Editing a nanobody against a DUF402 domain-containing protein

The surface this nanobody covers, on a DUF402 domain-containing protein from Chloroflexota, is a largely hydrophobic stretch of beta strands and adjoining loops. All structures and binding outcomes here are predictions from modeled complexes, not measurements.

Target sequence: MITVVKQNPLGEAKVQYQGEIVERTSHKVIIQAYWSRTTKNLGYTSFEPGDRFIEYYYSNRWFNIFDIASTDGERKGWYCNIAEPAVIFDNRIEQVDLLLDVWVTPKGETLILDEDE

Starting nanobody sequence: EVQLVESGGGLVQPGGSLRLSCAASGRISSNVVMGWYRQAPGKGRELVAGINSSEVVLGYADSVKGRFTISRDNAKNTLYLQMNSLRPEDTAVYYCAFVNIPQIGGELYIDVYWGQGTLVTVSS

Numbering runs sequentially along each chain, without an antibody scheme. The binder's three variable loops, CDR1, CDR2 and CDR3, meet the target, as do parts of its framework. Every edit is to the binder and is made on the best design so far.

Problem. N31S and I101S are made together. The binder's Asn31, in CDR1, rests against target Thr110, and its Ile101, in CDR3, against target Val102 and Thr110. How does the design fare with two serines?

Solution. It ranks worse than the starting design, and no reliable binding arrangement is predicted. Losing isoleucine's hydrophobic bulk is a plausible cause, but this pair cannot separate the two edits.

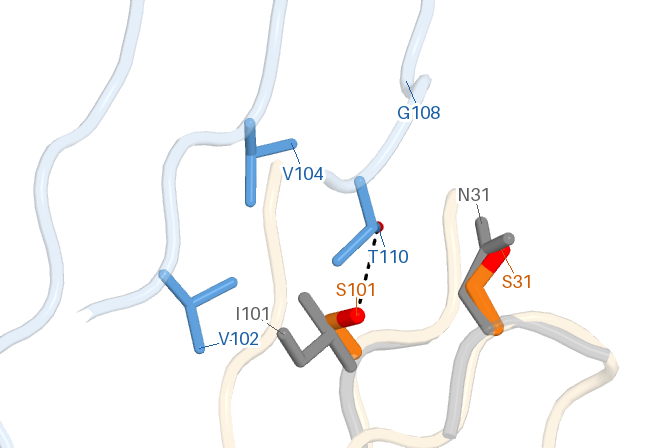
N31S and I101S near target Val102, Val104, Gly108 and Thr110, with old side chains gray, new ones orange and target residues blue. Dashes in these pictures mark polar contacts in a single prediction; the description keeps to bonds found in a majority of the models.

Problem. N31R replaces the binder's Asn31, beside target Thr110, with a long, positively charged side chain. What follows?

Solution. The design ranks about level with the start and is not kept. Arg31 gives up the Thr110 contact and hydrogen-bonds to the backbone of target Gly108, perhaps an even trade.

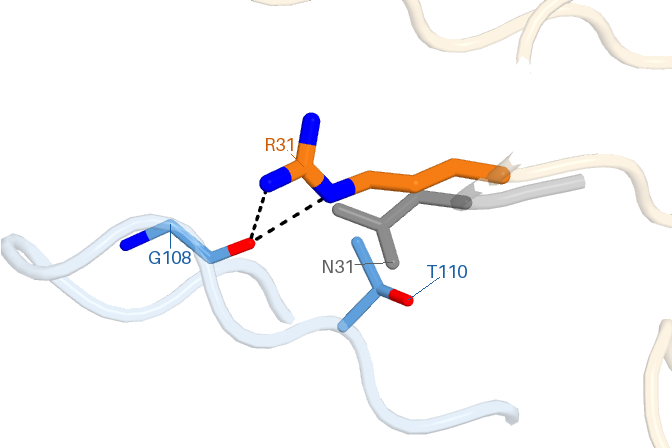
N31R with target Gly108 and Thr110.

Problem. The binder's Asp111, in CDR3, only grazes target Arg61. Does D111E, which lengthens the acidic side chain, matter?

Solution. The ranking is essentially unchanged, so Asp111 stays. Glu111 makes no lasting target contact, which suggests that the nearby opposite charge contributes little.

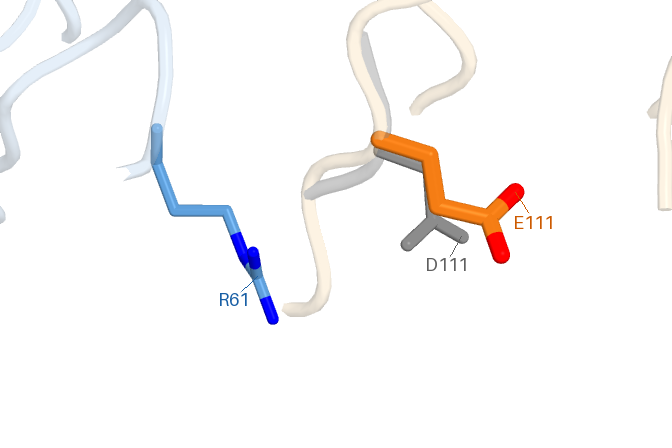
D111E with target Arg61.

Problem. V33G removes the side chain of the binder's Val33, in CDR1, which lies against target Leu100 and Ile112. What is the effect?

Solution. This design scores below the start, and the model cannot place it with confidence. Glycine probably leaves a gap over these hydrophobic residues and may also loosen the binder's backbone.

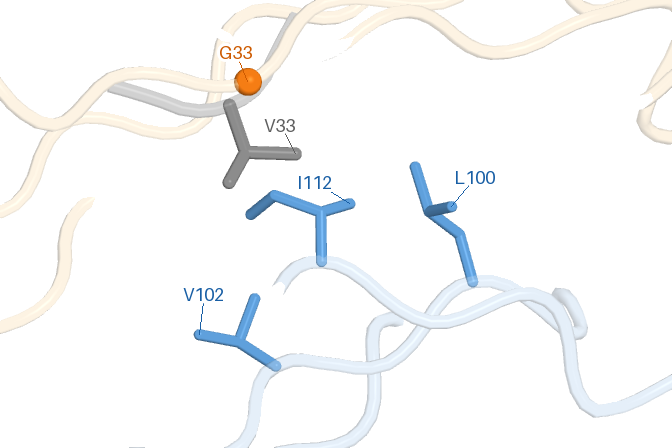
V33G with target Leu100, Val102 and Ile112.

Problem. The binder's Gln103, in CDR3, brushes target Trp78, Val104, Pro106, Lys107 and Gly108. How does Q103N, a shorter amide, compare?

Solution. It ranks about the same and is set aside. Asn103 keeps only a faint contact with target Gly108, so glutamine's other glancing contacts seem to be worth little.

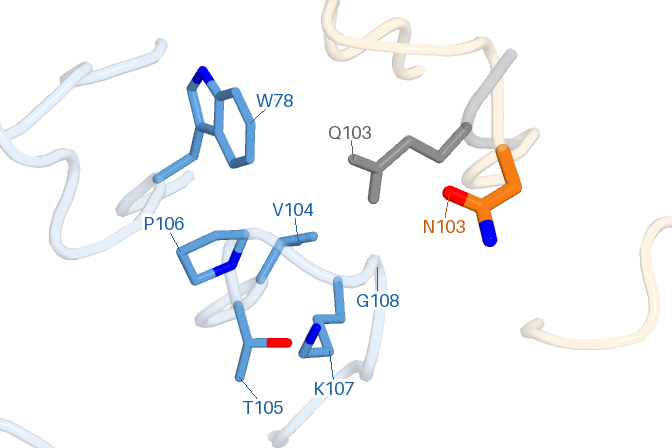
Q103N with target Trp78 and the stretch from Val104 to Gly108.

Problem. L58I and L108V come together. The binder's Leu58, in CDR2, touches target Ile112, while its Leu108, in CDR3, touches target Trp78 and Val104. Where does this design rank?

Solution. It scores on a par with the start, and neither edit is retained. Ile58 reaches target Leu100 as well as Ile112, and Val108 keeps leucine's partners. Both swaps preserve hydrophobic character and may simply be tolerated, though opposing effects could cancel.

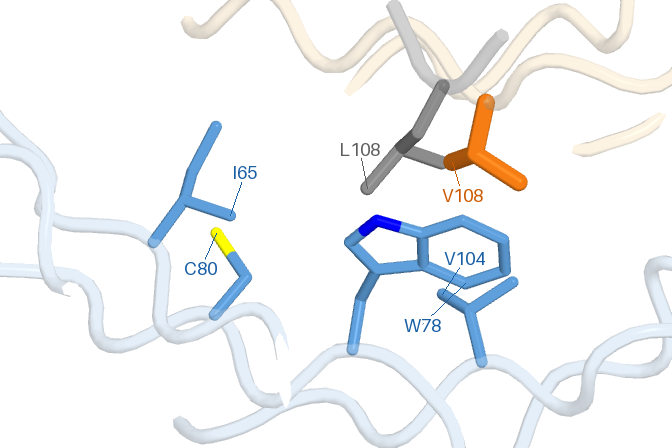
L108V with target Ile65, Trp78, Cys80 and Val104.

Problem. Q103V puts a branched, nonpolar side chain in place of the binder's Gln103, which skims target Trp78, Val104 and Pro106 through Gly108. What happens?

Solution. The design ranks better and becomes the best design so far. Val103 settles against target Trp78 and Gly108. Since shortening to asparagine brings no gain, the benefit likely comes from a hydrophobic group meeting the tryptophan ring.

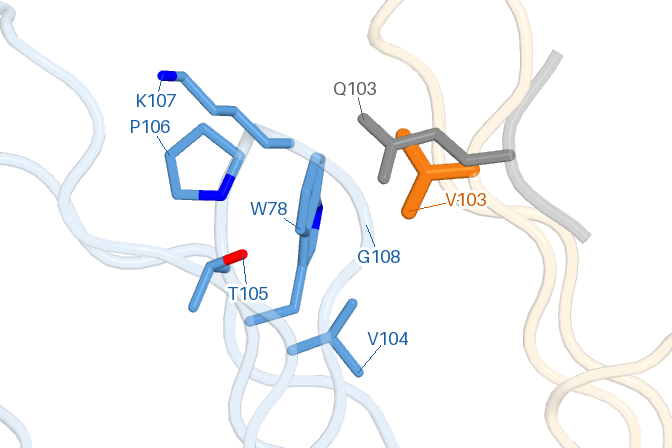
Q103V with target Trp78 and the stretch from Val104 to Gly108.

Problem. The binder's Ile110, in CDR3, sits against target Phe63, Ile65 and Cys80. I110L keeps its size but moves the branch point. How does that score?

Solution. It scores above the best design so far, and I110L is carried forward. Leu110 keeps target Phe63 and Cys80 but leaves Ile65. The binder's Ile101 also loses target Val102, and its Leu108 loses target Val104. Leucine's shape may fit with less strain, but the contacts do not explain the gain.

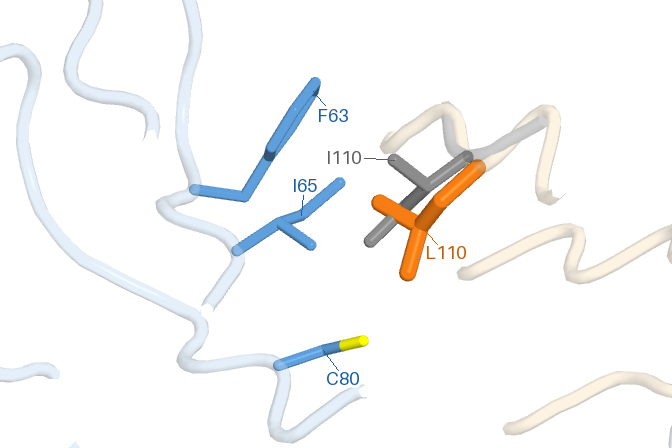
I110L with target Phe63, Ile65 and Cys80.

Problem. V99F introduces an aromatic ring in CDR3, where the binder's Val99 meets target Ile82. What does the added bulk do?

Solution. The design ranks far worse, so Val99 remains. Yet Phe99 touches target Cys80 and Val102 as well as Ile82, while the binder's Ile101 regains target Val102 and its Leu110 reaches target Ile65. The ring may crowd a space suited to valine; more contact need not mean a better fit.

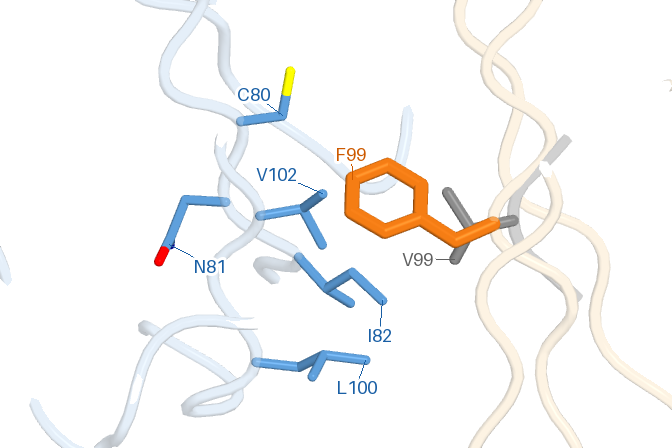
V99F with target Cys80, Asn81, Ile82, Leu100 and Val102.

Problem. The binder's Val112, in CDR3, now lies against target Trp62 and Phe63. V112I adds one carbon. How does the design respond?

Solution. It scores below the best design so far and is dropped. The new isoleucine keeps target Trp62 but exchanges Phe63 for Ile82. Although the binder's Ile101 and Leu108 recover target Val102 and Val104, respectively, valine may sit more snugly against the aromatic pair.

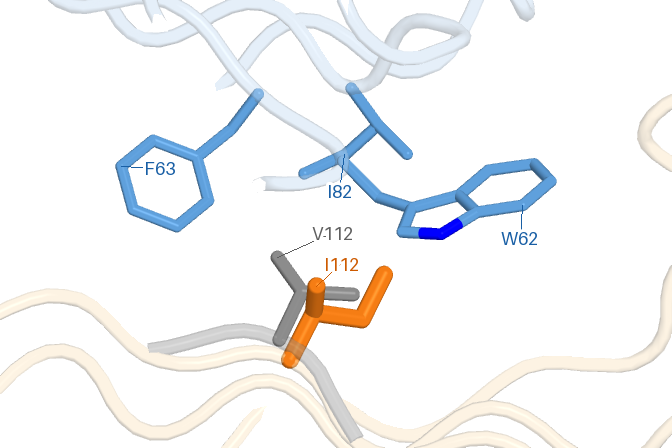
V112I with target Trp62, Phe63 and Ile82.

Problem. S29F in CDR1 is paired with P102R in CDR3. Neither the binder's Ser29 nor its Pro102 has a stable target contact. Does the ranking move?

Solution. The pair ranks better, and both edits are kept. Neither new side chain holds a target contact, but the binder's Val33 gains target Val102, and its Leu108 regains target Val104. The effect is presumably indirect, and this design alone cannot assign it to either edit.

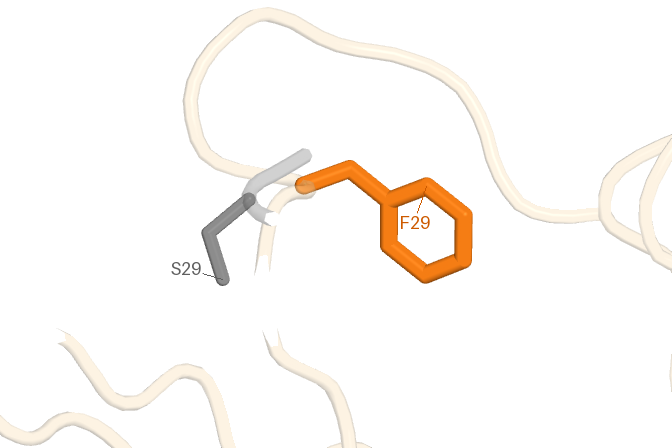
S29F, with the old binder laid onto the new pose and no target residue near enough to draw.

Problem. F29S restores serine at the binder's Phe29, which has no lasting target contact, while leaving Arg102 in place. What results?

Solution. The design scores about the same, and Phe29 stays by default. Ser29 likewise makes no steady contact, so the ring appears unnecessary for the preceding gain.

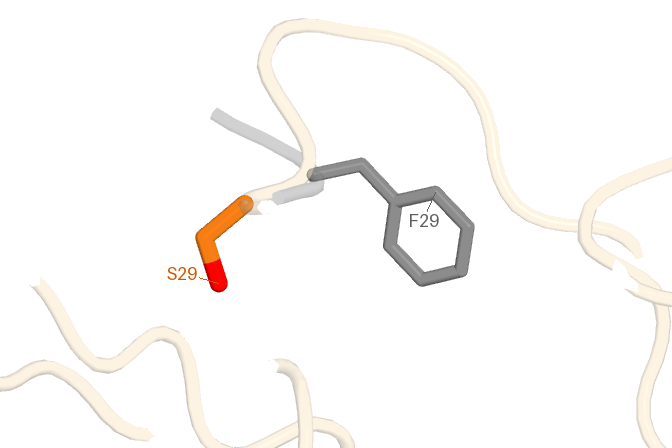
F29S, with no target residue near enough to draw.

Problem. R102P restores proline at the binder's Arg102, also without a steady target contact, while leaving Phe29 in place. How does this compare?

Solution. It ranks far worse, and Arg102 is retained. Pro102 makes no stable contact either, but the binder's Val33 loses target Val102, its Asn52 loses target Ile112, and its Tyr37 loses a hydrogen bond to the backbone of target Leu98. Together, the reversals point to P102R as the useful edit. Proline's constrained backbone may hold CDR3 in a less suitable shape, though arginine's charge could also matter.

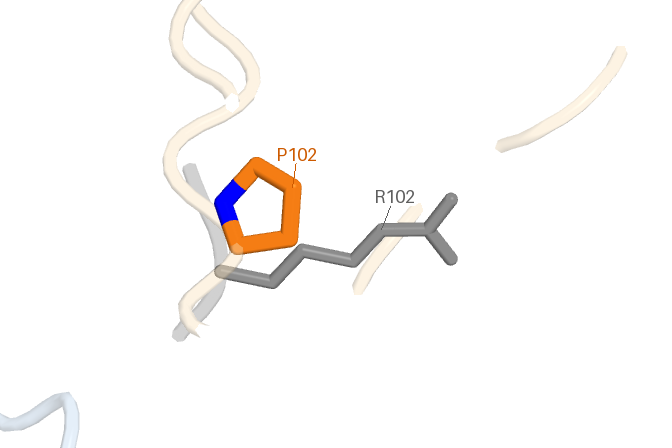
R102P, with no target residue near enough to draw.

Problem. N31S is now made alone. The binder's Asn31 at this stage both touches and hydrogen-bonds to target Thr110. What does serine do?

Solution. The ranking holds about steady, and Asn31 stays. Ser31 only brushes target Gly108 and Thr110, so the hydrogen bond seems dispensable. This makes I101S the likelier cause of the first design's decline, although the background has since changed.

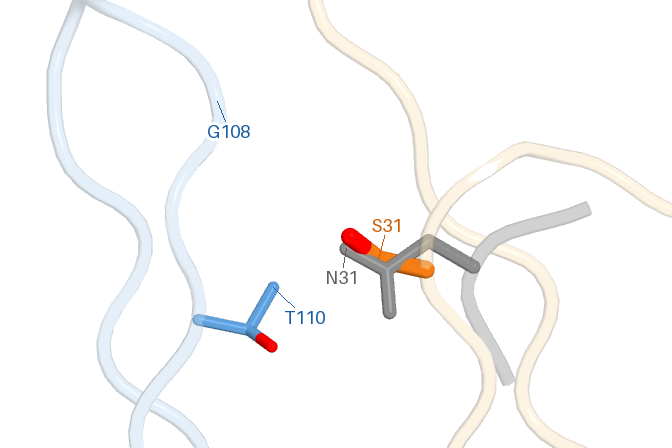
N31S with target Gly108 and Thr110.

Problem. L58F places an aromatic ring in CDR2, where the binder's Leu58 meets target Ile112. How does it rank?

Solution. It scores above the best design so far and is kept. Phe58 spans target Leu100 and Ile112, although the binder's Val33, Leu47 and Asn52 lose target Val102, Leu99 and Ile112, respectively. Isoleucine also reaches Leu100, in a pair that brings no gain, so the advantage may lie in the ring's broader face.

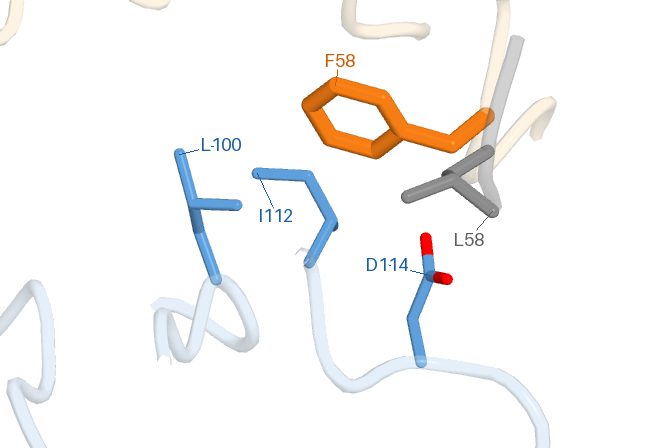
L58F with target Leu100, Ile112 and Asp114.

This last design is the overall best. It carries S29F, L58F, P102R, Q103V and I110L, ranks far better than the start, and has a confidently predicted interface.

Final nanobody sequence: EVQLVESGGGLVQPGGSLRLSCAASGRIFSNVVMGWYRQAPGKGRELVAGINSSEVVFGYADSVKGRFTISRDNAKNTLYLQMNSLRPEDTAVYYCAFVNIRVIGGELYLDVYWGQGTLVTVSS

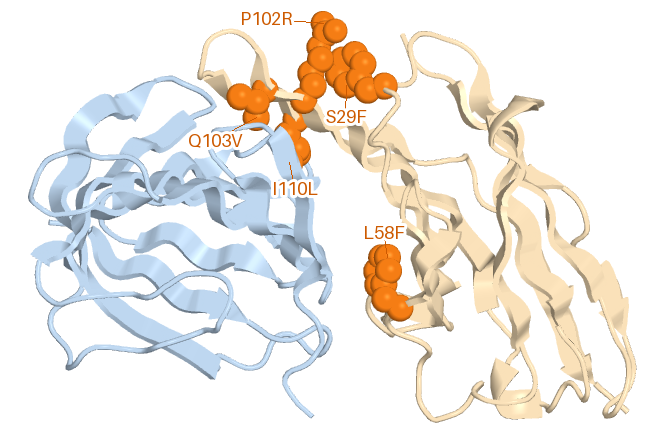
The final complex, with the target pale blue, the binder pale orange and side chains that differ from the start as orange spheres.

The predictions favor a binder that covers this target's strands with well-fitted hydrophobic side chains. In CDR3, that means binder Val99 against target Ile82, Val103 against Trp78, Leu110 against Phe63 and Cys80, and Val112 against Trp62 and Phe63. Binder Ile101 and Leu108 add nonpolar cover around target Val104. Binder Val33 meets target Ile112, and aromatic Phe58 spans Leu100 and Ile112. These are joined by the unedited framework residues Tyr37, Arg45 and Trp114 at target Leu98 and Trp62, and by a hydrogen bond from the binder's Gly106 backbone to target Arg75.

Binder positions 29, 31 and 111 tolerate the alternatives tried, while position 102 prefers arginine to proline despite lacking steady target contact. The predictions argue against extra bulk at binder positions 99 and 112, glycine at 33 and, less certainly, serine at 101.